Substitutions in an antibody Fv modelled against 7,8-dihydroneopterin aldolase

The target was 7,8-dihydroneopterin aldolase from Halothiobacillus: MSAKLSTADDWDWIVIDQLEFDAIIGIYPHEREQVQPLRVDLRLGVEPIHAAVQSDDISTTVDYQRVCETVMALAQSGQFNLVETLAQRCADALFAAFPIQAIQLSVSKPLALPYTRGVGVEIFRRRPVVEFEL

The starting binder was an antibody Fv: VH: QVQLVQSGAEVKKPGASVKVSCKASGYTFKSYFMNWMRQAPGQGLEWMGWILPVEGFAKYADKFQGRVTFTLDTSISTAYMELSRLRSDDTAVYYCARSNGNTDVLEYWGQGTLVTVSS VL: DVVMTQSPLSLPVTLGQPASISCRSSQSLLSILGYNDLHWYLQKPGQSPQLLIYKASNRASGVPDRFSGSGSGTDFTLKISRVEAEDVGVYYCMQTLQYPYTFGQGTKLEIK

Here is the predicted structure of the unmutated complex.
């Protein structure tokens, strides 16, 4: 009997709701010259949290304050054109720097269109794996 | 056996630029923040900022914003710090140091690079 | 900026005796996770700094157990239970709660 591989059903999720900050984002001339509010929502899939609960130690969990700071730093330094690009680059940075198995991420511009609460993108990504050769 | 090896000492005139290198070995270069600090002679330490190699983006301390640039050559696992419009009070030993995202702890430091700015 | 204030700035100690260094921050370093973002480094003469204590009270790998850190919020202490000759150098506290990260002024420990 082979050992079961970790799947989405086995993960616990760290929740970061409504991370809000100003950044340069978008393709229109006024967007290139002025910051606008961004809203980011994150769900971070991690291996089960039982080790962190048993030890009560930051080293065994994901530091979601540092996650927020990393997202803000990337968005504010990048001056990206597309929210899709920012979303993908956030996922790449977080997988590299934190022990995260999967990321649900939304990036929205809450003030881009009247009569909406925001427009943007939502992505889901799994940590990249090395494919086996046949 | 993590190692950070920095470039040699430099002497510069006011108004010039300096570029200090930090070559990393013994770990996955792209997965750790590279921080830069400086220490003026007989003074304490000052944090200048960090860069995350996997995405190549940086955070600078406000004091250095506009004068410092962090860059990378990931093919040789090397980080660079360039400081422009040098002044005599930029004379210091410059350090690189590695941290990870979860602790922001400067676990491994380079040996330091003395930059002297004089007329 | 968070201002970090160390005392004393100069600490002459008799070999084998205890030493204590204080670090005070201008605002609380307690993170939303309940840990203090305060770290201690030692810079031995002619060397780069080395990590001693992270998150106020955790010893870094390879650091002798005669070093201990304590404190919370704005007041932190590094203690050396029995000073050895190799402990000579300048001790720095550092906060990483808020940008820019800031260091204390340093405490020079000397054997008298």

The site lay mostly on target helices, taking in Tyr64 to Ser77 and Arg89 to Ala97, together with the stretch around Ile58 and neighbouring loops. It mixed nonpolar side chains with charged ones. Binder residues are marked HC for the heavy chain or LC for the light chain, and are numbered sequentially along each chain. All structures and outcomes described here were computed, and none was measured. Each candidate was made from, and compared with, the best design up to that point, called the baseline.

Candidate 1 carried HC p.Asp104Gly in CDR-H3, a substitution predicted to boost binding. The aspartate had packed against target Arg66 and formed a salt bridge with it, but also lay near the negative charge of target Glu69. Glycine hardly reached the arginine, which instead gained a backbone hydrogen bond with HC Thr103 and a hydrogen bond with LC Thr96. HC Asn102 also came to rest against target Phe98. Relief of repulsion and these new contacts probably outweighed the lost salt bridge. This candidate became the baseline.

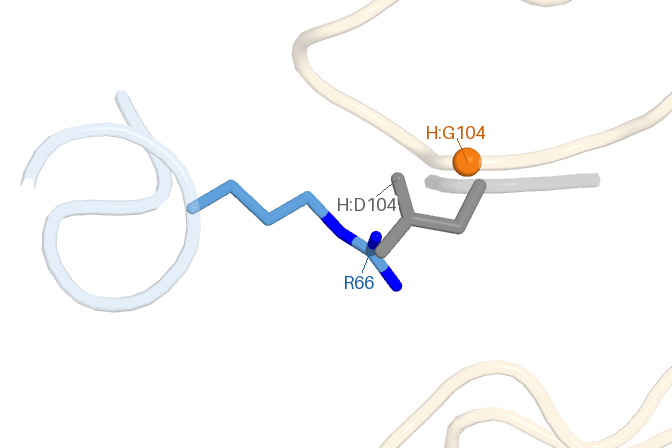
HC p.Asp104Gly beside target Arg66, with the old side chain in gray, the new residue in orange and the target in blue. The close-ups each come from a single predicted structure, whose polar contacts are dashed; the text goes by what most predictions agree on, which may be fewer bonds.

Candidate 2, HC p.Phe57Ile in CDR-H2, yielded a binder expected to grip the target far less firmly than the baseline. The phenylalanine had covered target Ala73, Leu74 and Ala93, whereas the variant could not be placed on the target with confidence. A shorter, branched side chain may have been unable to span this nonpolar patch. The phenylalanine was kept.

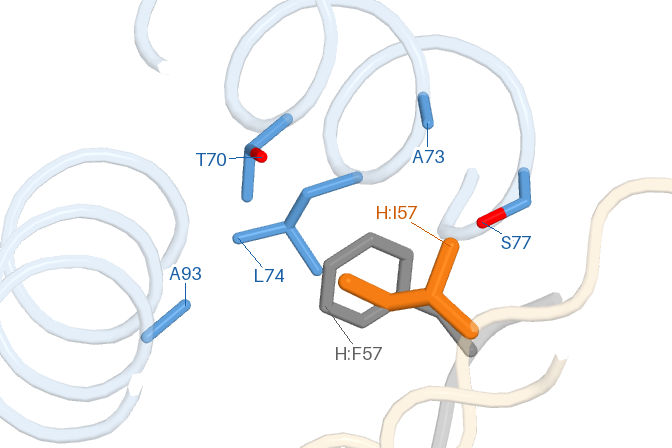
HC p.Phe57Ile with target Thr70, Ala73, Leu74, Ser77 and Ala93.

Candidate 3 combined LC p.Ile32Met and LC p.Asp37Glu in CDR-L1, and the computed binding outcome was a gain. LC Ile32 had packed against target Tyr64, while methionine only grazed target Tyr64 and Gln65. LC Glu37, like the aspartate before it, formed a salt bridge with target Arg66 and lay near the like charge of target Asp63. Elsewhere, HC Leu52 gained contact with target Ala97. These small shifts did not clearly explain the gain, and neither substitution was tested alone. Both entered the baseline.

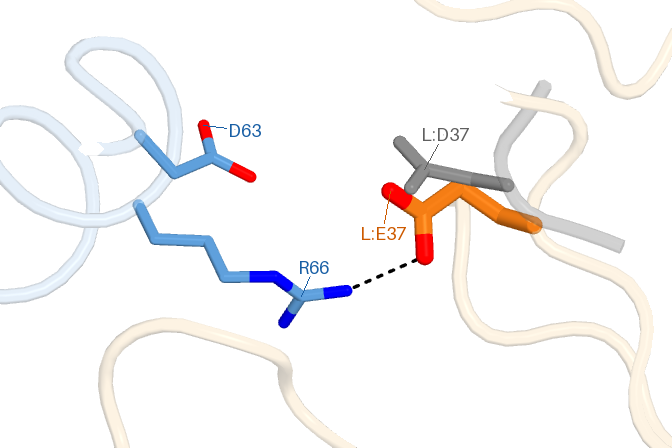
LC p.Asp37Glu with target Asp63 and Arg66.

Candidate 4 introduced LC p.Tyr35Ile in CDR-L1, which in silico left affinity about the same. The tyrosine had rested on target Ile58 and formed a hydrogen bond to its backbone. Isoleucine preserved only the nonpolar contact, suggesting that the hydrogen bond contributed little overall. The substitution was not carried forward.

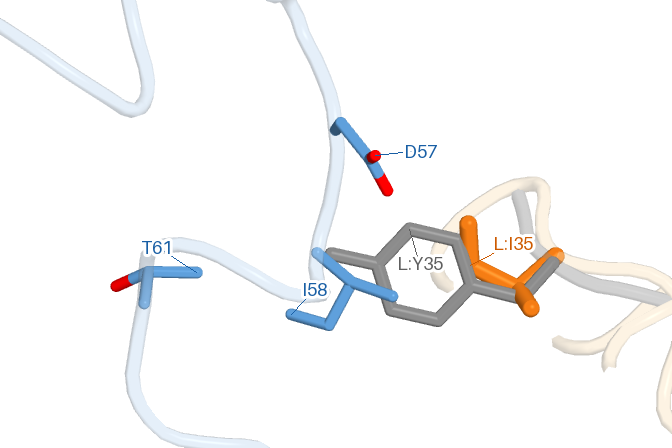
LC p.Tyr35Ile with target Asp57, Ile58 and Thr61.

Candidate 5 paired HC p.Asn102Ile in CDR-H3 with LC p.Leu33His in CDR-L1, and its predicted binding was, in short, far worse. The asparagine had formed hydrogen bonds to the backbone of target Thr61 and Asp63 while touching target Val62, Phe98 and Pro99. The leucine had lain against target Asp63 and Tyr64. No reliable pose emerged for the variant. An isoleucine side chain cannot form hydrogen bonds, and histidine is more polar than leucine, so either change could have been responsible. Both were discarded.

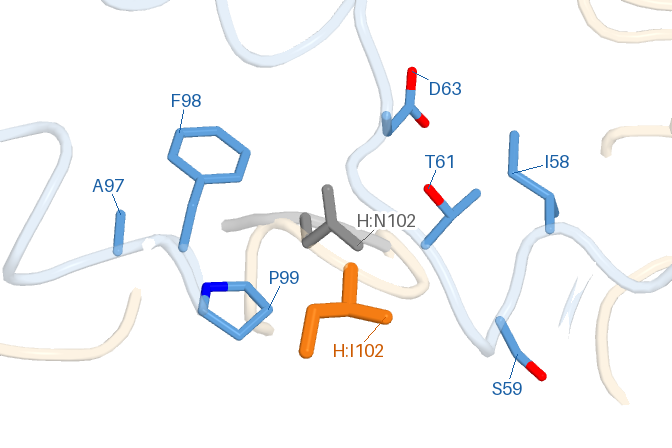
HC p.Asn102Ile with target residues including Thr61, Asp63, Phe98 and Pro99.

Candidate 6, the LC p.Leu33Thr variant, lost to the baseline on predicted affinity. Threonine at this CDR-L1 position still touched target Tyr64 but lacked the leucine's contact with target Asp63. The smaller, more polar side chain probably covered too little of the surface, and leucine was retained.

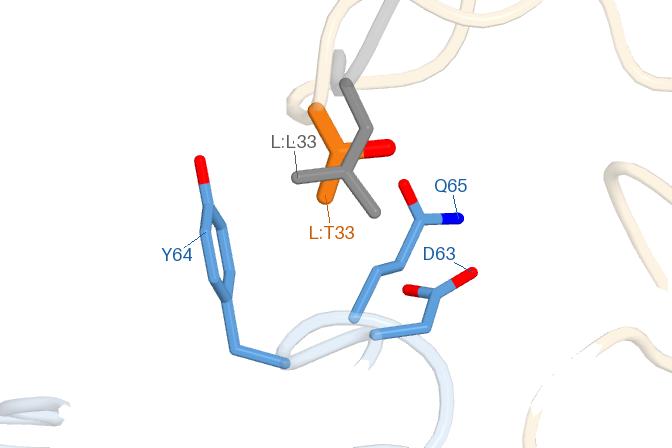
LC p.Leu33Thr with target Asp63, Tyr64 and Gln65.

Candidate 7 carried HC p.Glu55Asp in CDR-H2, which was predicted to reduce binding sharply. The glutamate had engaged target Arg89 through a salt bridge, a backbone hydrogen bond and packing. It also touched target Ala93 and lay near the like charge of target Asp92. The variant gave no trustworthy model of the complex. Aspartate has the same charge but is one methylene shorter, so reach seemed to matter here. The baseline stood.

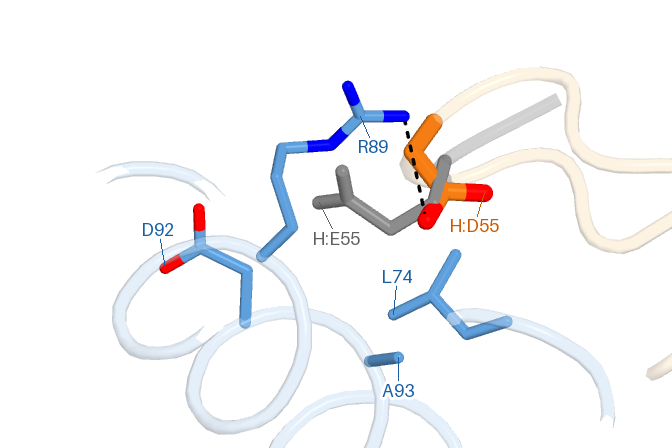
HC p.Glu55Asp with target Leu74, Arg89, Asp92 and Ala93.

Candidate 8, LC p.Thr96Tyr in CDR-L3, yielded a binder modelled as holding the target less firmly. Threonine had made both a backbone and a side-chain hydrogen bond with target Arg66. Tyrosine kept the former but replaced the latter with packing. The arginine also lost its hydrogen bonds with HC Thr103 and LC Tyr101, and HC Phe57 lost contact with target Ala93. The bulky ring had probably disturbed the polar network around the arginine, and it was not adopted.

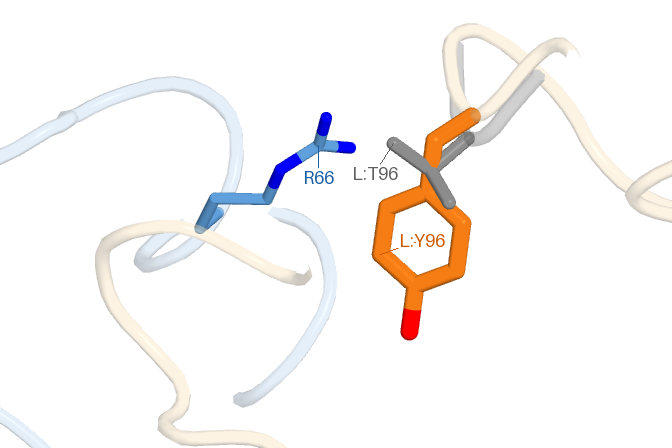
LC p.Thr96Tyr with target Arg66.

For candidate 9, HC p.Leu52Phe in CDR-H2, the predicted binding outcome was a gain over the baseline. Leucine had touched target Ala93 and Ala97, and phenylalanine added target Ala96. Nearby, HC Val54 gained contact with target Asp92 and Ala93. HC Glu55 picked up target Leu74, while giving up its contact with target Ala93 and its backbone hydrogen bond with target Arg89. Alanines leave a shallow nonpolar face on a helix, which the broad ring probably covered more fully. This candidate became the baseline.

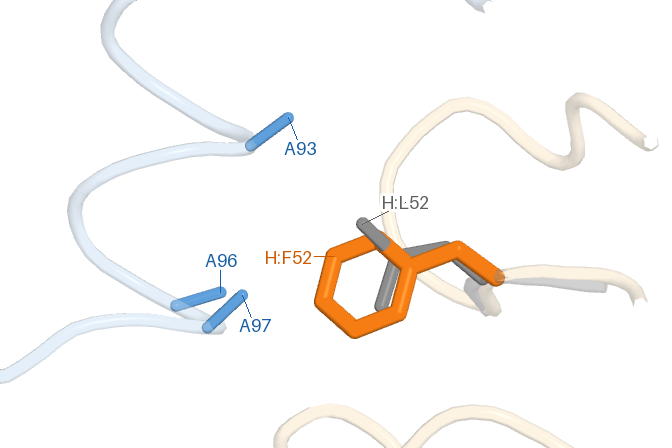
HC p.Leu52Phe with target Ala93, Ala96 and Ala97.

Candidate 10 joined HC p.Ser31Arg in CDR-H1 to HC p.Phe57Ile in CDR-H2, and in silico the pair lowered affinity greatly. The serine had only brushed target Ala96 and Ala97, while arginine brought a positive charge near target Arg127. The isoleucine kept the ring's contacts with target Ala73 and Leu74 but lost those with target Thr70 and Ala93. Elsewhere, LC Tyr99 gained a hydrogen bond to target Glu69, and HC Asn102 lost contact with target Pro99. Candidate 2 pointed to the missing ring as the likely cause, although this pair could not exclude charge repulsion. Neither substitution was kept.

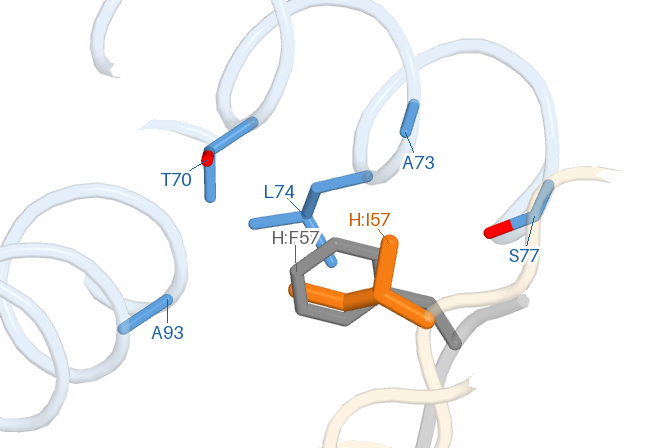
HC p.Phe57Ile among target Thr70, Ala73, Leu74, Ser77 and Ala93.

Candidate 11 carried LC p.Thr96Asn in CDR-L3, and its predicted effect was, in a word, neutral. Asparagine reproduced threonine's backbone and side-chain hydrogen bonds with target Arg66. Taken with the tyrosine result, this suggested that the position suited a compact polar residue. Threonine remained in the baseline.

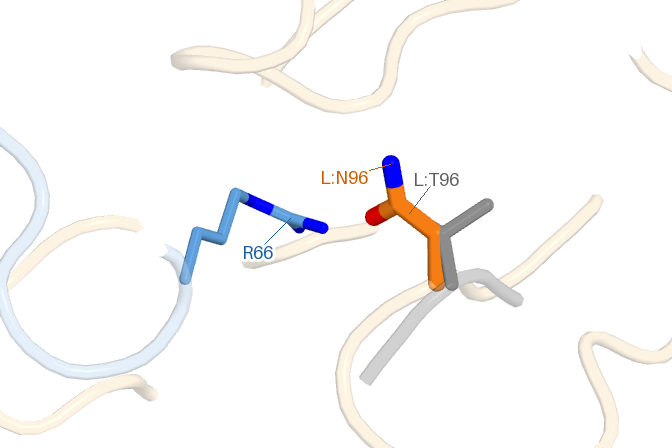
LC p.Thr96Asn with target Arg66.

Candidate 12, the HC p.Phe57Val variant, lost heavily to the baseline on computed affinity. Like isoleucine, valine touched target Ala73 and Leu74 but missed target Thr70 and Ala93. Its CDR-H2 neighbour HC Val54 also lost contact with target Ala96. Hydrophobicity alone appeared insufficient where the ring had bridged two helical stretches, and phenylalanine stayed.

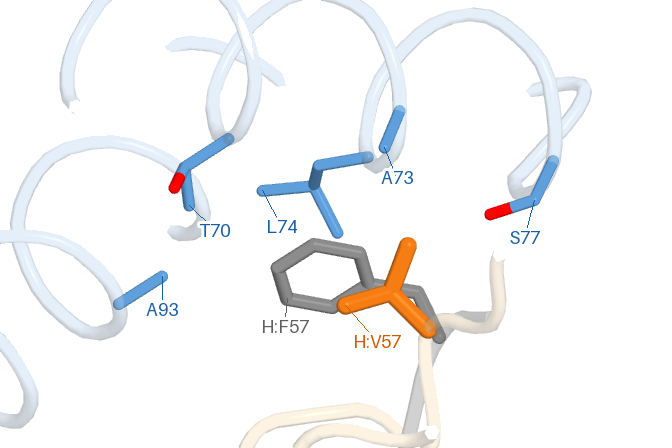
HC p.Phe57Val with target Thr70, Ala73, Leu74, Ser77 and Ala93.

Candidate 13 carried HC p.Ser31Arg alone, which was predicted to leave binding essentially unaltered. Faint contact with target Ala96 and Ala97 again gave way to a like charge near target Arg127, apparently at little cost. This CDR-H1 position therefore seemed peripheral, and the loss in candidate 10 was best attributed to HC p.Phe57Ile. The baseline kept its serine.

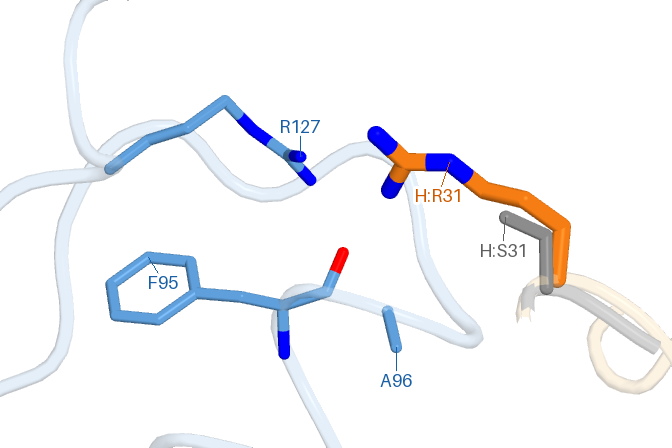
HC p.Ser31Arg with target Phe95, Ala96 and Arg127.

Candidate 14, with HC p.Trp50Leu and HC p.Phe57Val in CDR-H2, yielded a binder expected to grip far less firmly. Both rings had rested on target Ala73, and the phenylalanine had also reached target Thr70, Leu74 and Ala93. Without them, the binder had no dependable placement. Because the valine alone had already caused a large predicted loss, the tryptophan's own contribution remained unknown. The pair was dropped.

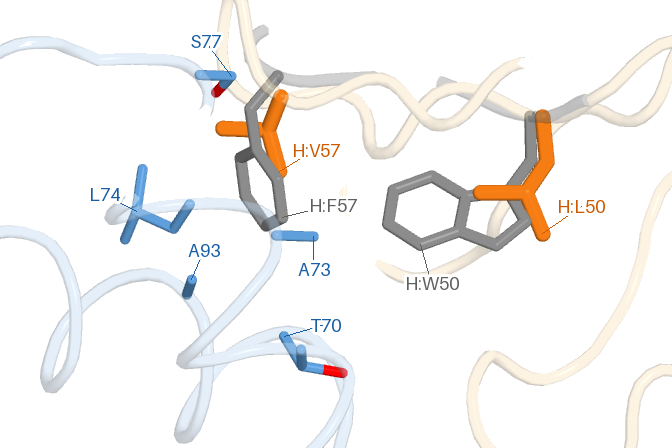
HC p.Trp50Leu and HC p.Phe57Val laid onto the baseline pose, with target Thr70, Ala73, Leu74, Ser77 and Ala93.

For candidate 15, HC p.Asn102Phe in CDR-H3, the computed binding outcome was a large loss. The asparagine had bonded to the backbone of target Thr61 and Asp63 and packed against target Phe98 and Pro99. The variant's pose was too uncertain to supply new contacts. Phenylalanine is larger and lacks the amide, so lost hydrogen bonds, perhaps with crowding, offered an explanation that also fitted candidate 5. The asparagine was retained.

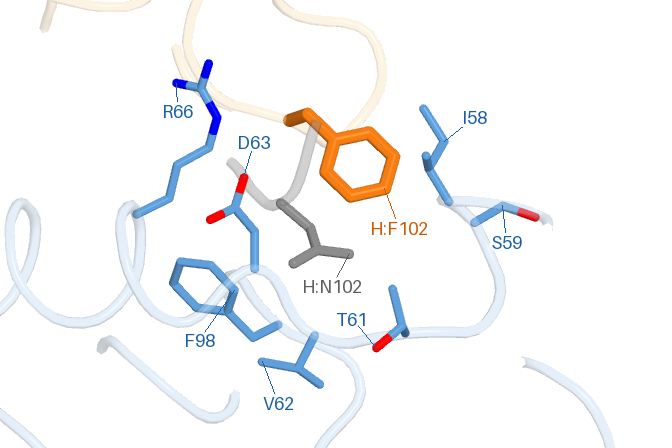
HC p.Asn102Phe laid onto the baseline pose, with target residues including Thr61, Val62, Asp63 and Phe98.

The best design overall was candidate 9, which carried HC p.Leu52Phe, HC p.Asp104Gly, LC p.Ile32Met and LC p.Asp37Glu. Its interface was modelled with confidence, and its predicted binding was far better than that of the starting binder.

Its sequence was: VH: QVQLVQSGAEVKKPGASVKVSCKASGYTFKSYFMNWMRQAPGQGLEWMGWIFPVEGFAKYADKFQGRVTFTLDTSISTAYMELSRLRSDDTAVYYCARSNGNTGVLEYWGQGTLVTVSS VL: DVVMTQSPLSLPVTLGQPASISCRSSQSLLSMLGYNELHWYLQKPGQSPQLLIYKASNRASGVPDRFSGSGSGTDFTLKISRVEAEDVGVYYCMQTLQYPYTFGQGTKLEIK

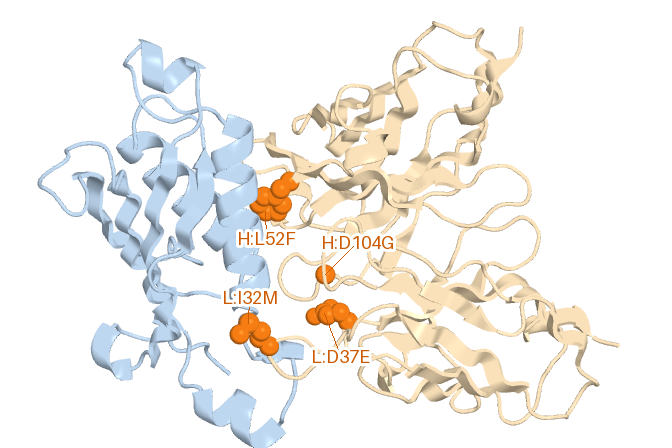
The whole final complex, with the target in pale blue, the binder in pale orange and the side chains that differ from the start as orange spheres.

Against this target, the predictions favored broad aromatic side chains over the alanine-rich helical surface, with phenylalanine at HC 52 and HC 57 alongside HC Trp50. They also favored the reach of glutamate at HC 55 toward target Arg89, and the small amide of HC Asn102 against the backbone of target Thr61 and Asp63. Around target Arg66, they preferred glycine to aspartate at HC 104, and a compact hydrogen-bonding residue, threonine or asparagine, at LC 96, while an acid at LC 37 supplied a salt bridge. In CDR-L1 they favored LC Leu33 against target Asp63 and Tyr64, and supported LC Met32 and LC Glu37 as a pair. LC 35 tolerated isoleucine, and HC 31 tolerated arginine. The changes to avoid, by these predictions, were smaller branched residues at HC 57, a shorter acid at HC 55, nonpolar replacements at HC 102, a bulky ring at LC 96 and a small polar residue at LC 33.